# Shaping a nanobody against a PilZ domain-containing protein

The target is a PilZ domain-containing protein from Ideonella: MFAASFNNRRILKSVATVTIGEQSVEVHALEVDPSGIALIATFNPPVGTEMEVAFALVRAGRPAVALRLRTRVTHAILSRTYNGFRLNCSFIDPDPASLRALQQFMH

The starting nanobody, numbered sequentially along its chain: QVQLQESGGGLVQAGGSLRLSCAASGRTSSILVMGWFRQAPGKEREFVATILGPGDKTYYTDSVKGRFTISRDNAKNTVYLQMNSLKPDDTAVYYCAAETGSINNIYNPDEYAYWGQGTQVTVSS

The predicted pose of the binder on its target:
């Protein structure tokens, strides 16, 4: 299991979509590894909030992957650098194919 | 569910242009990926272009880069494929495709659950 700190993660710097219920909002995705994803949002959800996150994995020489995965917020902190909230989100029971795509994206 | 309807196909001379449209209906807020595939006679369905929901990122097969442009009008739930500098090799039935769940290879038609009926594009020399 990968560490929640995202110590060995790959940078995304892309747009992601967060969905809670029927409402969707775009956020910035910063980093990802097989255990989770870090986001910059304009909102500050409580730790433990479940959100669906849609994002892309893009690397030269590989097909682009688009994932829609359930997550839980594990850490949220105000970030003056990004002018928003940095959210660390853990993936909840990702399907094996999505997990493989995340693992392959790391290498 | 999601329903897709293509339009805009037809006959055109080499070097000409066509614009394809794909109107989505149903649970369109659930769509993660939309794109275009094509199938020429005797060949398998192949990837042409796609647009991802997050950030409207676009991807193209090499043979159409610089000639084709995919775009989206979210207010109309419609995706367009502008096809310029058409060649006889572009002759095919063009299909709109969409997927609401995760896709591990956006170029693979087998990963898309929703398809239109197709529109014929014929490019004469």
């Amino acid at each position: 299991m990968f560490a929640a700190s995202f110590n060995n993660r790959r940078i995304l710097k892309s747009v992601a979509t967060v969905t809670i219920g029927e409402q969707s909002v775009e956020v910035h995705a910063l980093e990802v590894d097989p255990s989770g994803i870090a986001l910059i949002a304009t909102f500050n959800p409580p730790v433990g909030t479940e959100m669906e996150v849609a994002f892309a994995l893009v690397r030269a020489g590989r097909p682009a992957v688009a994932l829609r995965l359930r997550t839980r917020v594990t850490h949220a902190i105000l970030s003056r650098t990004y002018n928003g909230f940095r959210l660390n989100c853990s993936f909840i029971d990702p399907d094996p194919a999505s997990l493989r795509a995340l693992q392959q994206f790391m290498h | 569910q999601v329903q897709l309807q293509e339009s805009g196909g037809g006959l055109v001379q080499a070097g000409g242009s066509l614009r394809l449209s794909c109107a989505a209906s149903g649970r369109t807020s659930s769509i993660l990926v939309m794109g275009w595939f094509r199938q020429a006679p005797g060949k398998e369905r192949e990837f042409v272009a796609t647009i991802l929901g997050p950030g409207d990122k676009t991807y193209y097969t090499d043979s159409v880069k610089g000639r084709f442009t995919i775009s989206r009008d979210n207010a109309k739930n419609t995706v367009y494929l502008q096809m310029n500098s058409l060649k006889p090799d572009d002759t095919a039935v063009y299909y709109c495709a969409a997927e609401t769940g995760s896709i591990n290879n956006i170029y693979n038609p087998d990963e898309y659950a929703y398809w239109g009926q197709g529109t014929q594009v014929t490019v004469s020399s």

All structures and binding effects described here are inferred by computation, not observed in experiments.

## Across the binding loops

Q: What happens when the nanobody takes L to Q at position 52, S to I at 102, I to L at 103 and N to K at 104?

A: The predicted effect is strongly negative. In the parent, meaning the best design so far, CDR3 residues S102 and I103 hydrogen-bond to the backbone of target R68 and A66. This candidate cannot be placed reliably on the target, and no single mutation can be blamed.

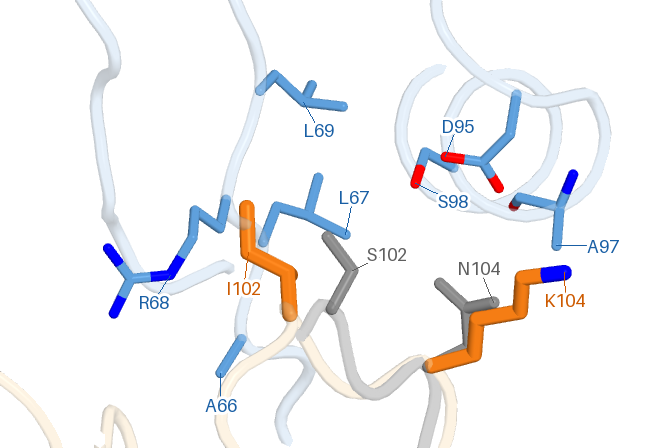
S to I at position 102 and N to K at 104, overlaid on the parent's pose near target L67 and A97, with old side chains gray, new ones orange and target residues blue. Throughout, dashed lines are the polar contacts of just the one model drawn; only those that persist from model to model count as bonds in the text.

Q: What about L to S at position 32, P to H at 54, G to Y at 55 and I to F at 106?

A: This candidate comes out far behind in the prediction, with no dependable binding geometry. The parent's L32, P54 and I106 all rest on target alanines, so changing their size or polarity together may spoil a close nonpolar fit.

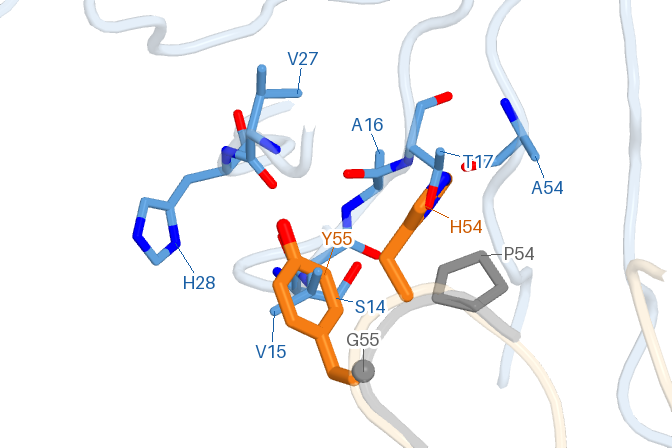
G to Y at position 55 and P to H at 54, overlaid on the parent's pose near target V15, A16 and A54.

Q: How does L to Y at position 32, in CDR1, fare?

A: It is predicted to be damaging. Tyrosine keeps leucine's contact with target A66, reaches A54 and F55, and hydrogen-bonds to the backbone of F55 and A56. Meanwhile, binder P54 loses target A54, suggesting that the ring gains ground at another loop's expense.

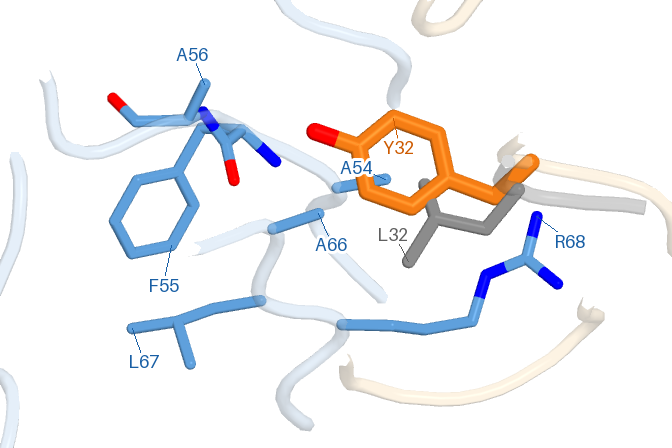
L to Y at position 32, with target A54, F55, A56 and A66.

Q: What comes of S to R at position 30, P to T at 54, I to E at 106 and Y to K at 107?

A: The predicted effect is strongly negative, and no convincing complex emerges. Putting a charge where binder I106 lies against target A64 could be costly, but the other mutations also alter contact residues.

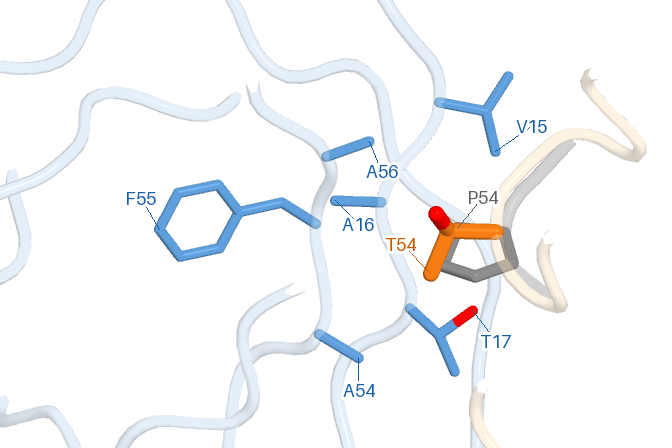
P to T at position 54, with target A16 and A54.

## Along the target's strands and the P63 loop

Q: What does N to A at position 105, in CDR3, do?

A: It comes out behind in the prediction. Asparagine rests against target P63, whereas the shorter alanine only grazes P63 and A64. The lost packing probably accounts for the cost.

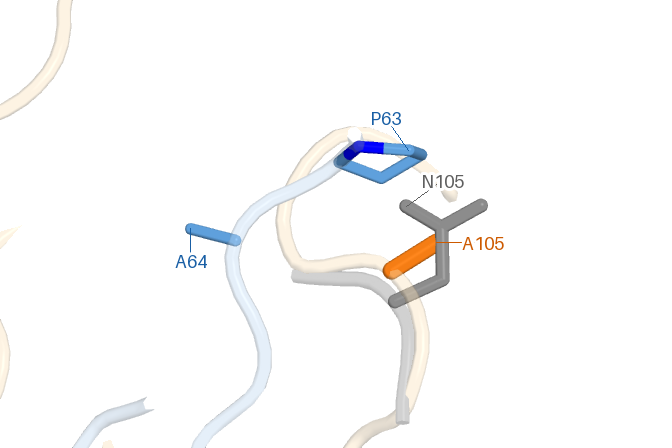
N to A at position 105, with target P63 and A64.

Q: How about V to A at position 33, P to I at 54, N to D at 105 and I to V at 106?

A: The set is predicted to be tolerated, leaving the parent in place. Binder I54 trades target A16 for F55 and A56 while keeping A54, and position 33 loses a faint contact with target A66. Binder D105 and V106 preserve their predecessors' contacts. Small gains and losses may cancel.

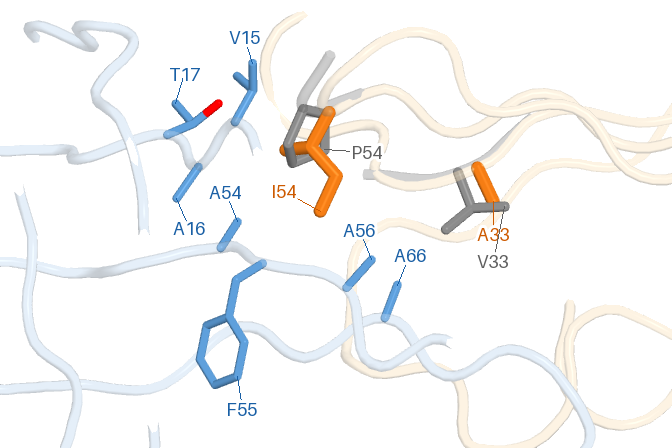
P to I at position 54 and V to A at 33, with target A54, F55, A56 and A66.

Q: What follows from S to H at position 102, in CDR3?

A: The predicted effect is negative. Histidine stays against target L67, reaches A97 and S98 on the helix, and hydrogen-bonds to S98, while binder I31 gains a backbone hydrogen bond to target R68. However, serine's bond to the R68 backbone disappears, and it may matter more than these additions.

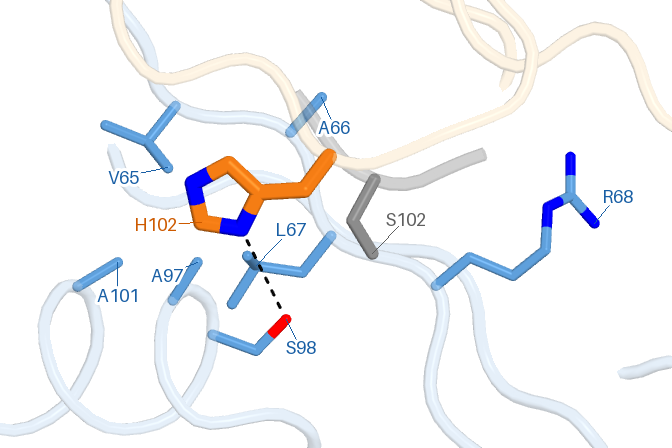
S to H at position 102, with target L67, R68, A97 and S98.

Q: And P to K at position 54, in CDR2?

A: This mutation is predicted to be damaging. Lysine leaves proline's spot on target A16 and A54 to lie against E26. Binder L32 picks up target A54, and binder D56 touches target V15 and hydrogen-bonds to its backbone. These gains apparently cannot replace a nonpolar residue at 54.

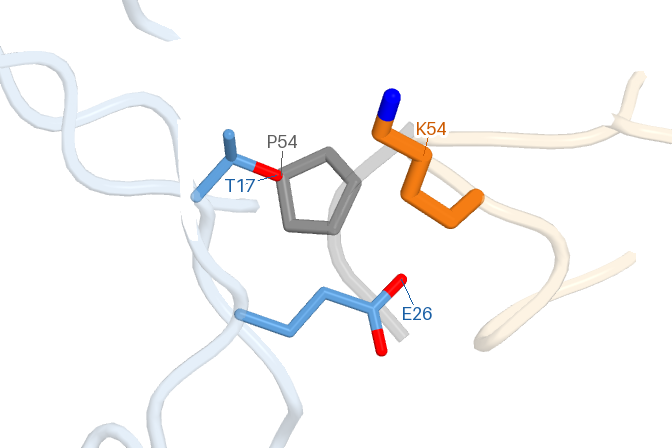
P to K at position 54, with the parent overlaid on the new pose near target T17 and E26.

Q: What does I to V at position 106 do by itself?

A: It comes out level in the prediction, so the parent stays. Both residues sit against target A64 and share a backbone-to-backbone hydrogen bond with it. Isoleucine's extra carbon seems dispensable.

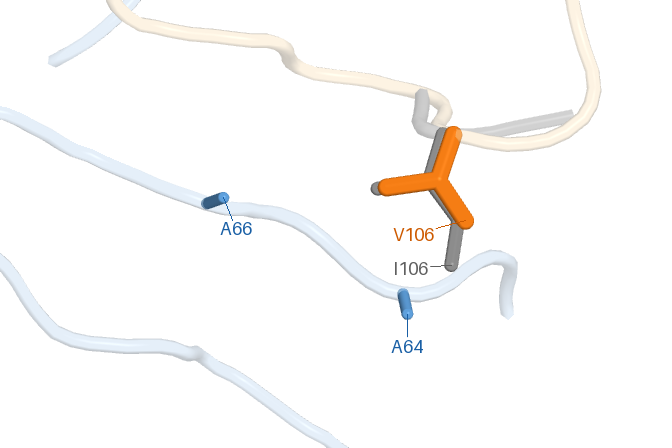
I to V at position 106, with target A64 and A66.

## The target's helix and the neighboring strands

Q: How does N to L at position 104, in CDR3, turn out?

A: It is predicted to be advantageous, and this candidate becomes the parent. Both side chains lie against A97 on the target helix. Alanine's methyl group offers an amide no hydrogen-bonding partner, so leucine is plausibly the better match.

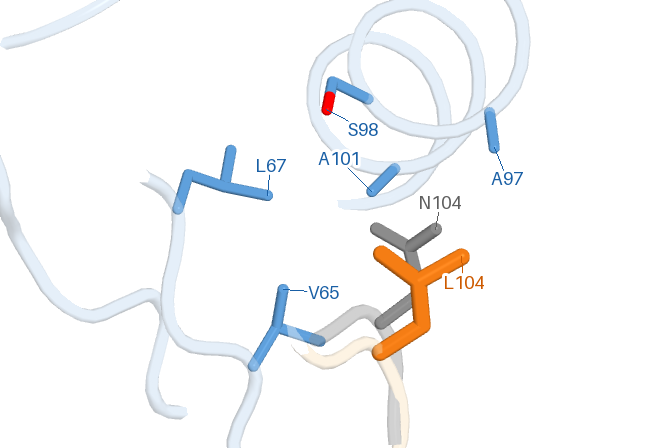
N to L at position 104, with target L67, A97 and A101.

Q: With L104 carried forward, what does P to W at position 54 do?

A: The predicted effect is neutral, and the mutation is not kept. Tryptophan covers target V15, T17 and F55 as well as A16 and A54, and hydrogen-bonds to the V15 backbone. The backbone of binder G55 also bonds to target E26. The contacts do not explain why this wider footprint brings no gain.

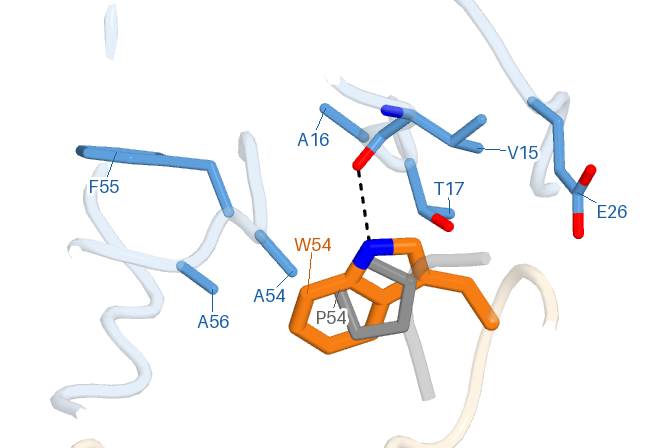
P to W at position 54, with target V15, A16, T17, A54 and F55.

Q: What about L to V at position 32, S to N at 102, L to Y at 104 and Y to F at 107?

A: The combination is predicted to be highly damaging. Yet the old contacts at these positions survive, binder N102 and Y104 both hydrogen-bond to target D95 and S98, and Y104 covers more of the helix. The two might compete for polar partners, but the contacts offer no clear cause.

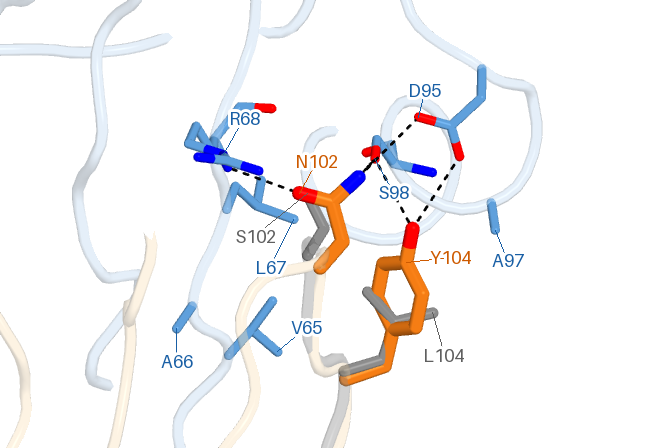
L to Y at position 104 and S to N at 102, with target R68, D95, A97 and S98.

Q: Where do L to W at position 32, T to E at 100, I to V at 103 and L to W at 104 lead?

A: The candidate comes out behind in the prediction. Binder W32 adds target A54 and L67, and binder W104 hydrogen-bonds to target S98. CDR2 gains contacts with target A66 and E26. Positions 100 and 103 keep their backbone bonds, though V103 loses isoleucine's packing against target A66. The tryptophans may be too bulky together, but neither is tested alone.

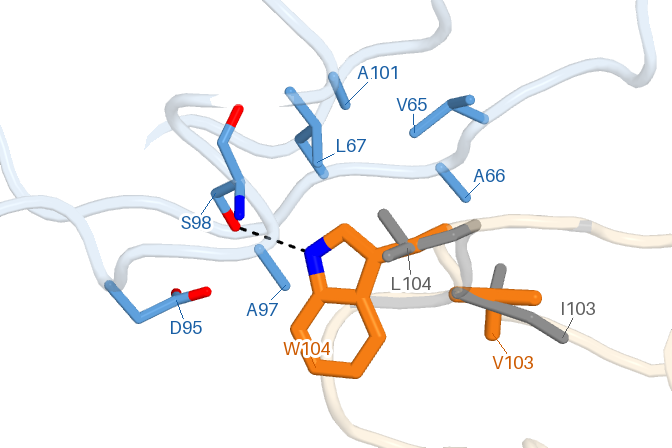
L to W at position 104 and I to V at 103, with target A66, A97 and S98.

Q: What is the effect of L to D at position 52, in CDR2?

A: The predicted effect is negative. Leucine only brushes target A56 and A66, and aspartate retains just a faint touch on A56. A charge beside these alanines may lose access to water without gaining a partner.

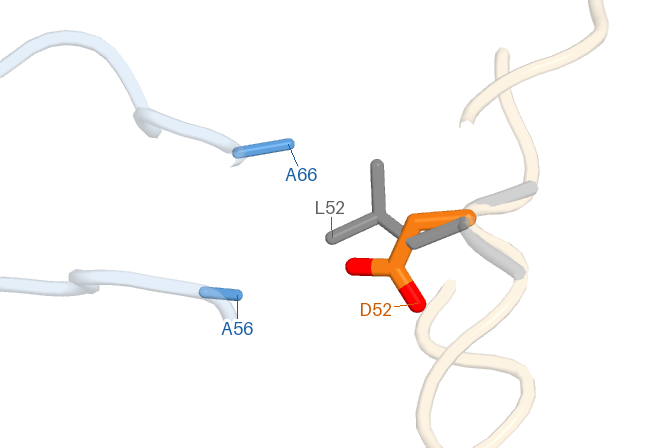
L to D at position 52, with target A56 and A66.

Q: How does L to I at position 104 compare?

A: It is predicted to be tolerated, and the parent keeps leucine. Either isomer rests on target A97, although binder I103 loses its packing against target A66 in this candidate. Nonpolar character seems to matter more here than exact branching.

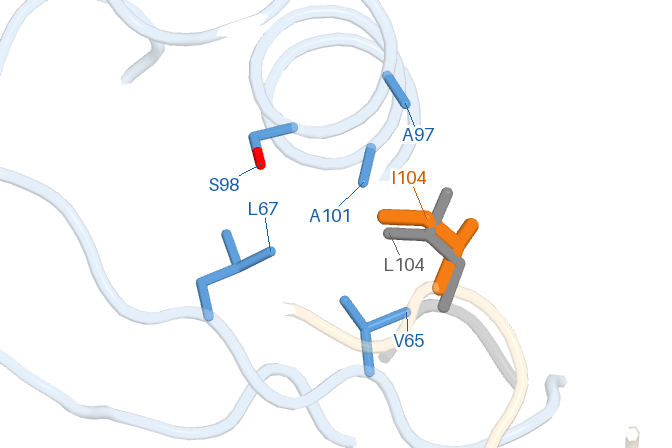
L to I at position 104, with target L67, A97 and A101.

Q: What happens with P to I at position 54, I to V at 103, L to Y at 104 and N to D at 105?

A: This candidate comes out ahead in the prediction, and all four mutations pass into the new parent. Binder Y104 keeps target A97, adds L67 and S98, and hydrogen-bonds to D95 and S98, a setting that suits a ring with a polar tip. Binder I54 exchanges target A16 for F55 and A56. Binder V103 keeps its backbone bond to target A66 but loses the packing, while binder D105 stays on target P63.

Each mutation has also appeared in a candidate that did not advance, so the benefit may depend on the combination.

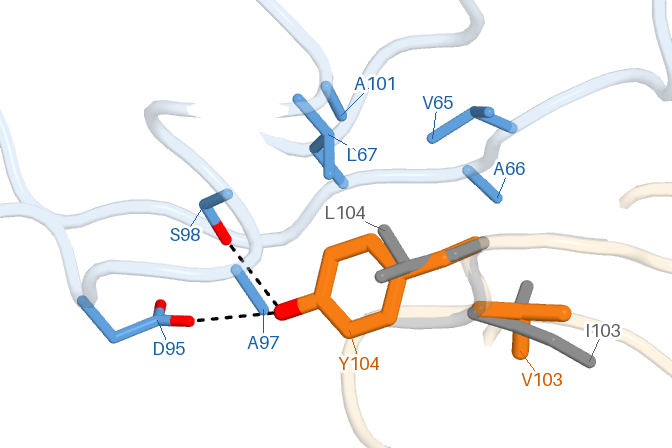
L to Y at position 104 and I to V at 103, with target A66, L67, D95, A97 and S98.

## CDR3 beside target P63

Q: On this parent, what does Y to E at position 107 do?

A: The predicted effect is positive, and the mutation is kept. Glutamate lies against target P63 as tyrosine does, with no salt bridge apparent. Elsewhere, binder I54 gains target V15 and A16 and loses A56. The benefit may come from a shift in how the nanobody sits, since the local contact does not explain it.

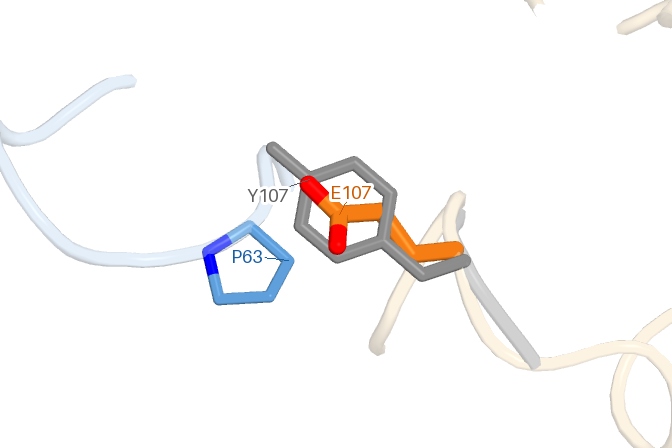
Y to E at position 107, with target P63.

## The whole interface

The best design comes out far ahead of the start in the prediction, with a confidently modelled interface. It carries P to I at position 54, I to V at 103, N to Y at 104, N to D at 105 and Y to E at 107.

Its sequence is: QVQLQESGGGLVQAGGSLRLSCAASGRTSSILVMGWFRQAPGKEREFVATILGIGDKTYYTDSVKGRFTISRDNAKNTVYLQMNSLKPDDTAVYYCAAETGSVYDIENPDEYAYWGQGTQVTVSS

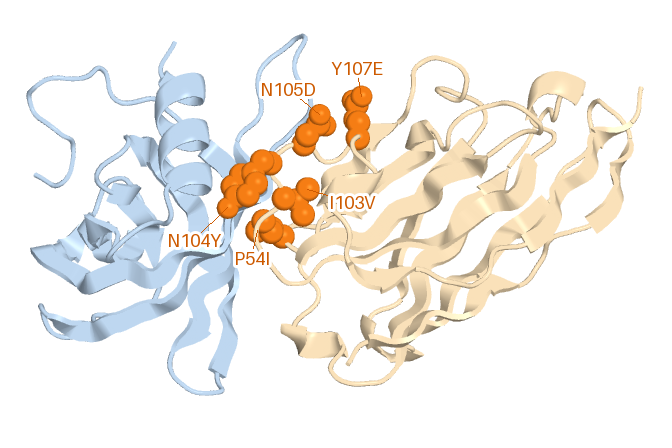
The final complex, with the target pale blue, the binder pale orange and side chains that differ from the start as orange spheres.

The predictions favor a binder whose CDR3 follows the target from P63 to R68. Binder positions 103 and 106 pair backbone to backbone with target A66 and A64, and both accommodate isoleucine or valine. The backbones of binder S30 and T100 hold target R68, while binder Y59 rests on target A64.

Around this core, they favor leucine at binder position 32, a nonpolar residue at 54 and a small serine at 102. Position 104 prefers a hydrophobic side chain against the helix: leucine, isoleucine or, in suitable company, tyrosine. Beside target P63, asparagine or aspartate suits binder position 105, and glutamate suits 107.

The predictions argue against aspartate at binder position 52, lysine at 54, tyrosine at 32, histidine at 102 and alanine at 105. They also caution against choosing a larger side chain simply because it touches more of the target.